The site on the cadherin domain of human protocadherin gamma-C4 poses a problem of mixed chemistry. A small nonpolar patch of alanine, valine, leucine and methionine lies among glutamates, arginines and glutamines, so a binder has to cover hydrocarbon while accommodating a polar, charged rim.

Target sequence: QIRYPVPEESQEGTFVGNVAQDFLLDTDSLSARRLQVAGEVNQRHFRVDLDSGALLIKNPIDREALCGLSASCIVPLEFVTEGPLEMYRAEVEIVDVNDHAPRF

Starting 64-residue minibinder: SESEEERARRFSKIYISLLRNGYTDIVRSEEARDYIREIRENAKSGEVRRLAEEAQRLYREILQ

This is the structural model for those sequences.
């Protein structure tokens, strides 16, 4: 199963992965088939660029709000298309980011 | 692999989510509406039938 690591608090527009490529979808058909993320959490935090198939951050993710203090934060991703109707599943791992750490 | 009942449950939940969050293109399509109707009519469990019924109820409330 496909899993995309995503740092928490990633800003709007951050690239997560190419879902069309990973699900073997024809990028020329994404708009016609209306590819989109499904689920309240997913729809709040992610969007798909229909020209490229890129999955992008829509709103920054607060890892603690979503997963509390759990050691891992794995969120299911659901996608849907029409013509024909298809559903695709992946996962997002929300990675804890230490904003105080030196960046080398 | 995913059974037909599991797929029906998952699609019904996706349909409801799309309606509640204003993503109405797929939910308005004849293909998707037909599938929700088929799920309601053929559901093996009360849970899946109830989800499909809720999907149809929300469609009427939000889009009609």
């Amino acid at each position: 199963q496909i899993r995309y690591p995503v740092p928490e608090e990633s800003q709007e527009g951050t690239f997560v992965g190419n879902v069309a490529q990973d699900f073997l979808l024809d990028t020329d058909s994404l708009s016609a088939r209306r590819l989109q993320v499904a689920g309240e959490v997913n729809q709040r935090h992610f969007r798909v660029d229909l020209d490229s198939g890129a999955l992008l951050i829509k709103n920054p993710i607060d890892r603690e709000a979503l997963c509390g203090l759990s050691a891992s934060c794995i969120v299911p991703l659901e996608f849907v298309t029409e013509g024909p109707l298809e559903m695709y599943r992946a996962e997002v791992e929300i990675v804890d980011v230490n904003d105080h750490a030196p960046r080398f | 692999s995913e059974s037909e009942e599991e797929r029906a449950r998952r699609f019904s939940k996706i349909y409801i989510s799309l309606l509640r969050n204003g993503y109405t293109d797929i939910v308005r399509s004849e293909e998707a509406r037909d599938y929700i109707r088929e799920i309601r009519e053929n559901a093996k469990s009360g849970e899946v039938r109830r989800l499909a019924e809720e999907a149809q109820r929300l469609y009427r409330e939000i889009l009609q």

All structures and binding outcomes here are predictions from modelled interfaces, with nothing measured.

At the outset, binder Phe11, Ile14 and Leu18 in helix 1 and Ile26 in helix 2 lie on or beside the patch, while helix 3 meets target Leu85. Below, residues belong to the binder unless marked as the target's.

## Mutant 1: I14Y/I26R

The interaction made by I14Y/I26R is predicted to lose much strength against the starting sequence. Ile14 ordinarily covers target Ala38, Val80 and Met87, and Ile26 also reaches target Val80. The mutant has no reliable placement, perhaps because larger, more polar side chains fit this patch poorly.

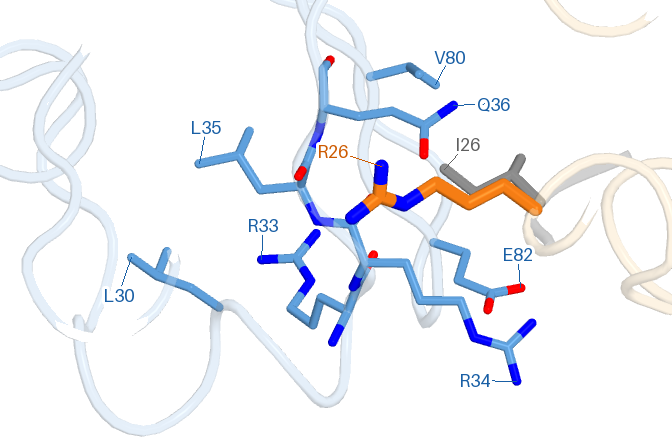
I26R laid onto the parent pose near target Arg34, Val80 and Glu82, with the old side chain gray, the new orange and target residues blue. Each close-up shows one of several predicted models, with close polar atoms joined by dashes; the text follows the consensus of the predictions, so the two can differ.

## Mutant 2: Y23P/I26F

Note: Y23P/I26F is expected to strengthen the complex. Loop residue 23 gives up its contact with target Gln36. Phe26 keeps target Val80, Thr81 and Glu82 but trades target Arg34 and Gln36 for Leu85. This more nonpolar setting may outweigh losses elsewhere, including Asn21's hydrogen bond to target Gln43, although proline could also help by stiffening the loop. The mutant becomes the parent sequence.

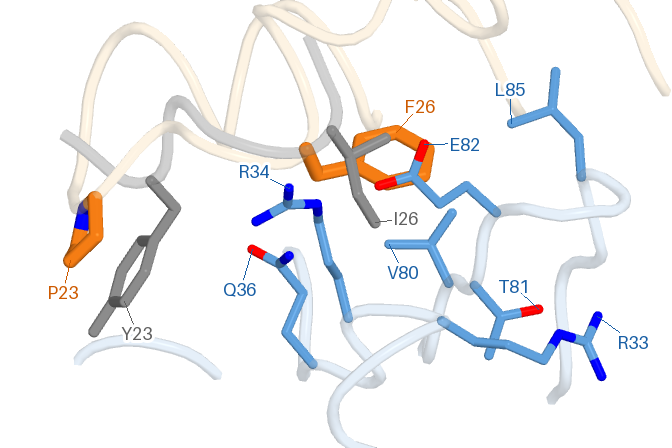
Y23P/I26F with target Gln36, Val80, Glu82 and Leu85.

## Mutant 3: R7Y/F26R

Once R7Y/F26R is introduced, the modelled interaction weakens sharply. In the parent, Arg7 of helix 1 hydrogen-bonds to the backbone of target Leu85, while Phe26 rests against that same leucine. No dependable pose emerges, and a charge beside the leucine is one plausible cause.

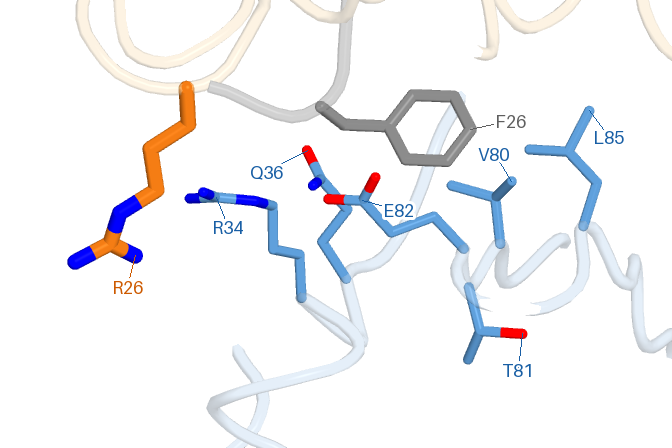
F26R laid onto the parent pose near target Val80, Glu82 and Leu85.

## Mutant 4: R10I/F26Y

The binder is altered by R10I/F26Y, and its predicted grip loosens greatly. Isoleucine cannot make the salt bridge from Arg10, in helix 1, to target Glu78, and tyrosine adds a hydroxyl to a ring that meets target Val80 and Leu85. Either could matter, as the mutant's pose is uncertain.

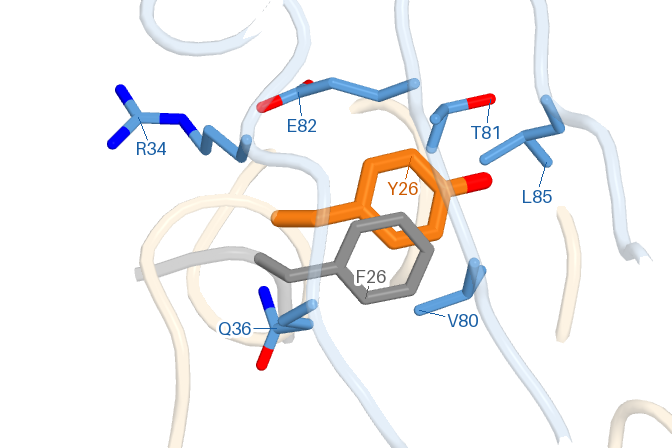
F26Y laid onto the parent pose near target Val80 and Leu85.

## Mutant 5: L18R/G22S

The L18R/G22S interaction loses much of the parent's computed strength. Leu18 lies against target Gln36 and Ala38, while loop residue Gly22 only grazes target Gln43. No clear complex forms in the model. Arginine may suit the alanine surface poorly, or the loop may need glycine's flexibility.

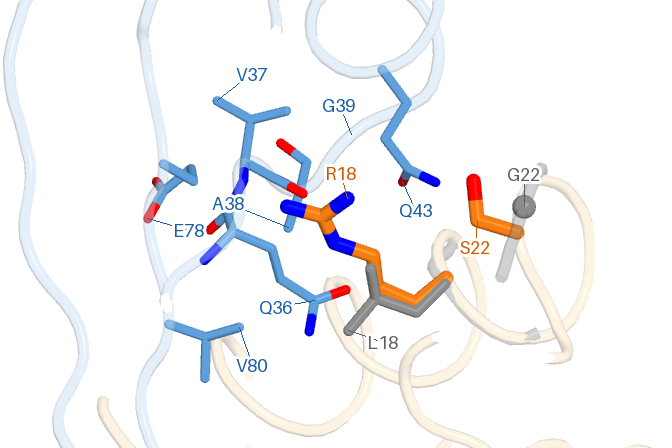
L18R/G22S laid onto the parent pose near target Gln36, Ala38 and Gln43.

## Mutant 6: F11Y/L18Y

Note: F11Y/L18Y is expected to weaken the complex severely. Phe11 covers target Leu85 and Met87, and Leu18 touches target Ala38. Burying unpaired hydroxyls on these surfaces would be costly, though the mutant's placement is too doubtful to confirm this explanation.

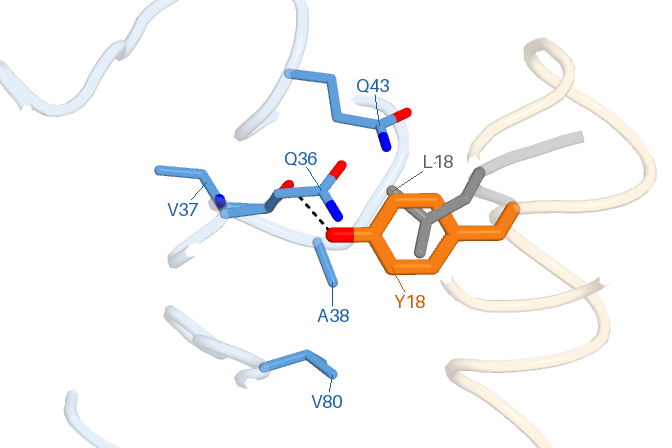
L18Y with target Gln36, Ala38 and Val80.

## Mutant 7: N21H/F26L

Once N21H/F26L is introduced, the predicted interaction weakens. At the end of helix 1, His21 keeps target Glu40 but loses the packing and backbone hydrogen bond with target Gln43. Leu26 meets target Arg34, Gln36 and Glu82 while losing target Val80, Thr81 and Leu85, which suggests poorer coverage of the patch.

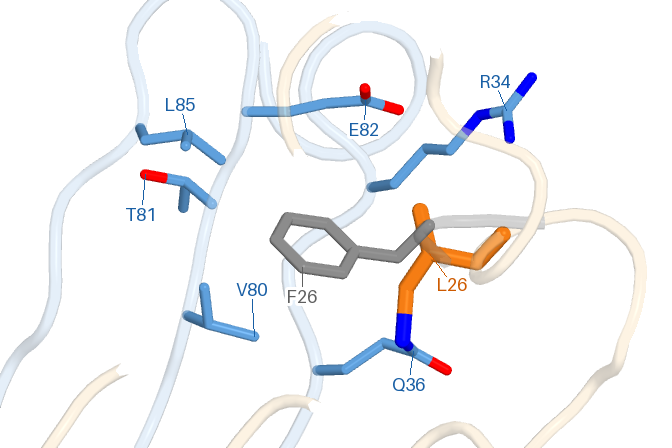
F26L with target Arg34, Gln36, Val80 and Leu85.

## Mutant 8: R10W/Y35L

With R10W/Y35L, the binder's computed grip is far looser. Tryptophan cannot replace Arg10's charge pairing with target Glu78, and helix 3 loses the Tyr35 ring that leans on target Leu85. The mutant finds no convincing pose, and the two effects cannot be separated.

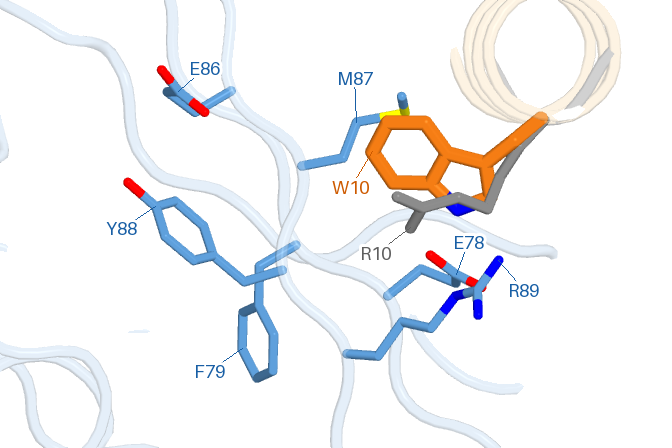
R10W laid onto the parent pose near target Glu78, Met87 and Arg89.

## Mutant 9: D25E/V27A

The D25E/V27A interaction gains predicted strength over the parent sequence. In helix 2, Glu25 still lies against target Arg34, with a backbone hydrogen bond replacing Asp25's salt bridge, and Phe26 now touches that arginine too. Residue 27 makes no lasting target contact in either form, so any contribution is probably indirect. Both mutations carry forward.

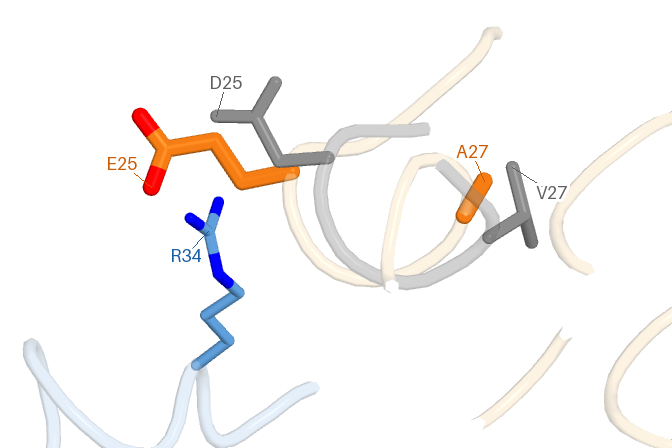
D25E/V27A with target Arg34.

## Mutant 10: S17Y/S29H

Note: S17Y/S29H is expected to weaken the complex greatly. Ser17 in helix 1 hydrogen-bonds to target Gln43 and the backbone of target Gly39, and loop residue Ser29 bonds to target Glu82. Rings may be too bulky for these polar spots, but no trustworthy pose shows where they go.

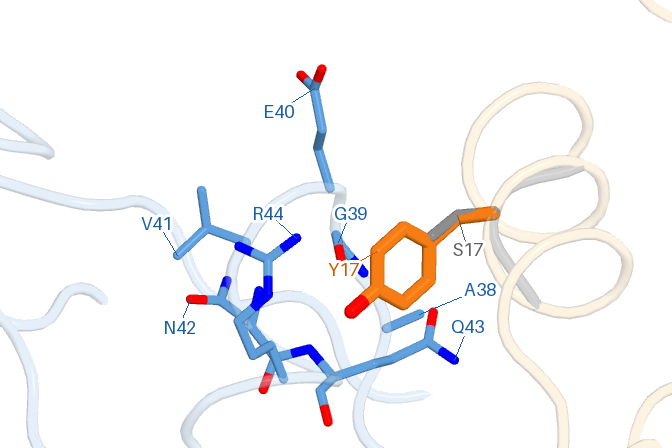
S17Y laid onto the parent pose near target Gly39, Glu40 and Gln43.

## Mutant 11: S17K/N21H

Once S17K/N21H is introduced, the modelled interaction becomes much weaker. The mutations replace Ser17's short hydrogen-bonding side chain and Asn21, both of which meet target Gln43. Lysine might seem suited to nearby target Glu40, yet no settled pose supports that pairing.

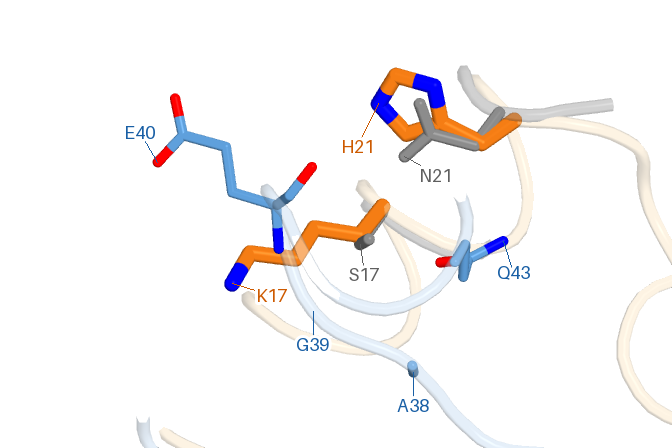
S17K/N21H laid onto the parent pose near target Gly39, Glu40 and Gln43.

## Mutant 12: I14T/E25W

The binder is altered by I14T/E25W, and its predicted hold slackens drastically. Ile14 sits against target Glu78, Val80 and Met87, where the smaller, polar threonine would probably bury less hydrocarbon. Tryptophan may also disturb the contact with target Arg34. The mutant's own contacts remain unresolved.

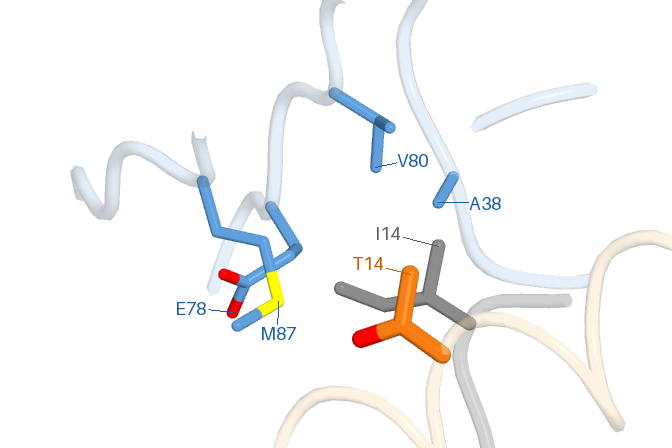
I14T with target Ala38, Glu78, Val80 and Met87.

## Mutant 13: R7K/E25D

The R7K/E25D interaction loses computed strength against the parent sequence. Lys7 lacks arginine's hydrogen bond to the backbone of target Leu85 and only brushes target Met87, suggesting that charge alone is insufficient. Asp25 keeps Glu25's contacts, but Phe26 leaves target Arg34 and Thr24 leaves target Gln36, while Gly22 gains a backbone bond to target Gln43.

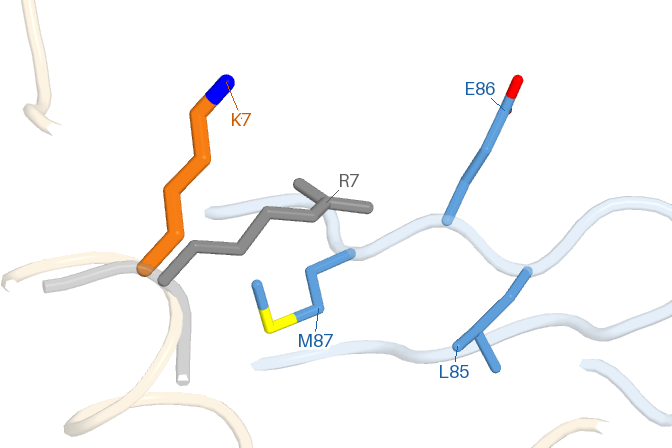
R7K with target Leu85, Glu86 and Met87.

## Mutant 14: L18F/V48I

Note: L18F/V48I is expected to strengthen the complex. Phe18 retains target Gln36 and Ala38 and extends to target Val80, and the Gly22 backbone bonds to target Gln43. These gains seem to outweigh losing Ser17's hydrogen bonds and Asn21's contact with target Gln43. Residue 48 in helix 4 stays off the interface, though an indirect effect is possible. This is the new parent sequence.

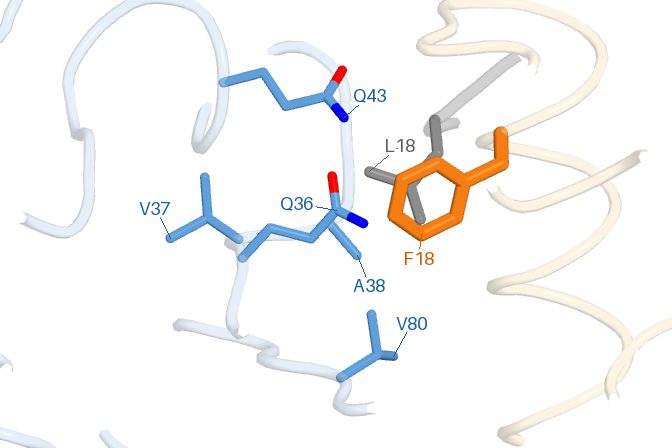
L18F with target Gln36, Ala38 and Val80.

## Mutant 15: F18L/A32S

Once F18L/A32S is introduced, the predicted interaction weakens sharply. Leu18 no longer reaches target Val80, and the return of Ser17's hydrogen bonds does not compensate. Residue 32 hardly contacts target Leu85 in either form. The drop exceeds the preceding gain, so serine may also unsettle helix 3.

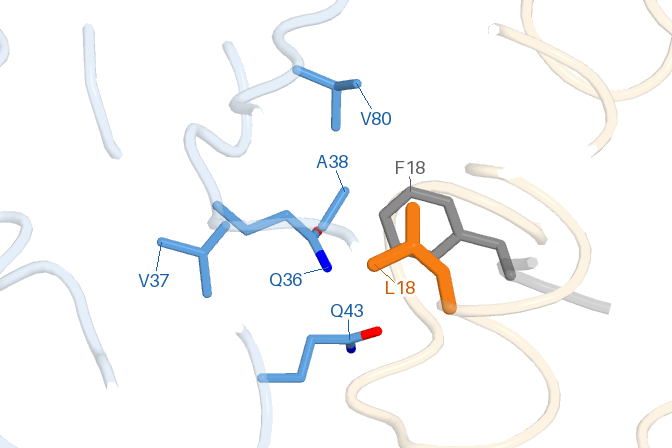
F18L with target Gln36, Ala38 and Val80.

## Mutant 16: R10D/E25K

With R10D/E25K, the binder's modelled grip is greatly loosened. Aspartate puts a negative charge where Arg10 pairs with target Glu78, and lysine puts a positive one where Glu25 skims target Arg34. Repulsion is plausible at both, although the mutant cannot be placed reliably.

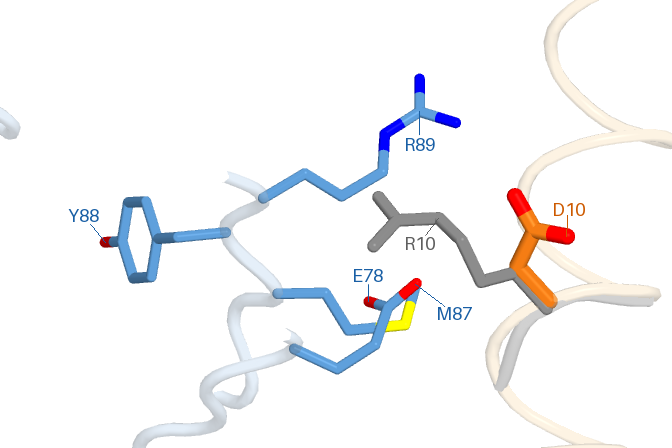
R10D laid onto the parent pose near target Glu78 and Arg89.

## Mutant 17: P23Y/F26I

The P23Y/F26I interaction is predicted to lose much strength against the parent sequence. Pro23 has only glancing contacts, whereas Phe26 covers target Val80, Glu82 and Leu85. Losing that ring may matter, but the contacts do not explain why residues tolerated at the start now leave no credible pose.

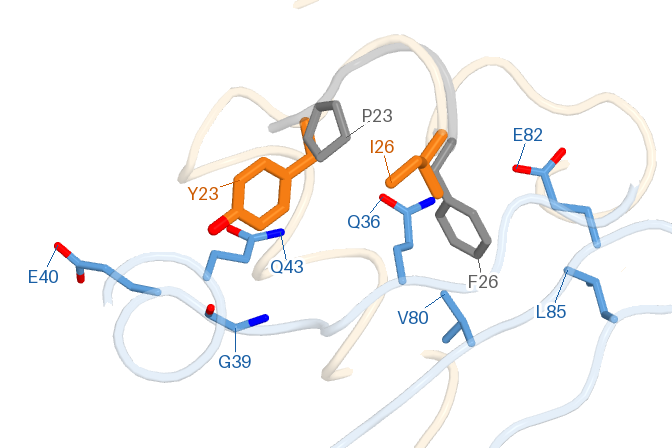
P23Y/F26I laid onto the parent pose near target Gln36, Val80 and Leu85.

## Mutant 18: F11I/N21R

Note: F11I/N21R is expected to leave the complex far weaker. Branched isoleucine may not span target Leu85 and Met87 as Phe11 does. Arginine could in principle pair with target Glu40, which Asn21 touches, but no well-defined pose results.

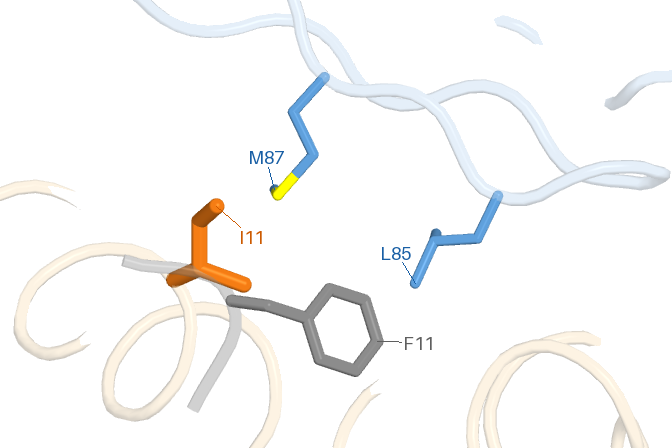
F11I with target Leu85 and Met87.

## What the target favors

The best design is mutant 14, which carries L18F/Y23P/D25E/I26F/V27A/V48I and is predicted to bind far better than the start.

Final sequence: SESEEERARRFSKIYISFLRNGPTEFARSEEARDYIREIRENAKSGEIRRLAEEAQRLYREILQ

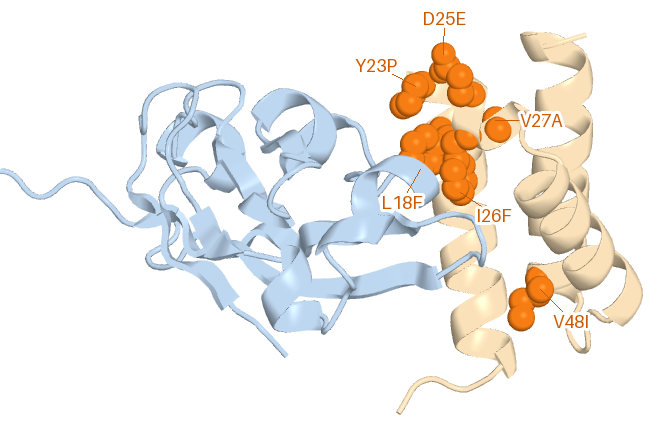
The final complex, with the target pale blue, the binder pale orange and side chains that differ from the start as orange spheres.

The predictions favor a nonpolar center of Phe11, Ile14, Phe18 and Phe26 over target Ala38, Val80, Leu85 and Met87, with the rings at 18 and 26 both reaching the valine. At the rim they favor arginines at 7 and 10, paired with target Glu86 and Glu78 respectively. Glu31 hydrogen-bonds to the target backbone at Gly83 and Leu85, Tyr35 covers that leucine, and the Gly22 backbone bonds to target Gln43.

Because the mutations come in pairs, each single-position preference is an inference. With that limit, the predictions disfavor charges, hydroxyls or smaller side chains in the center, replacement of either arginine, and bulkier residues at 17 and 21.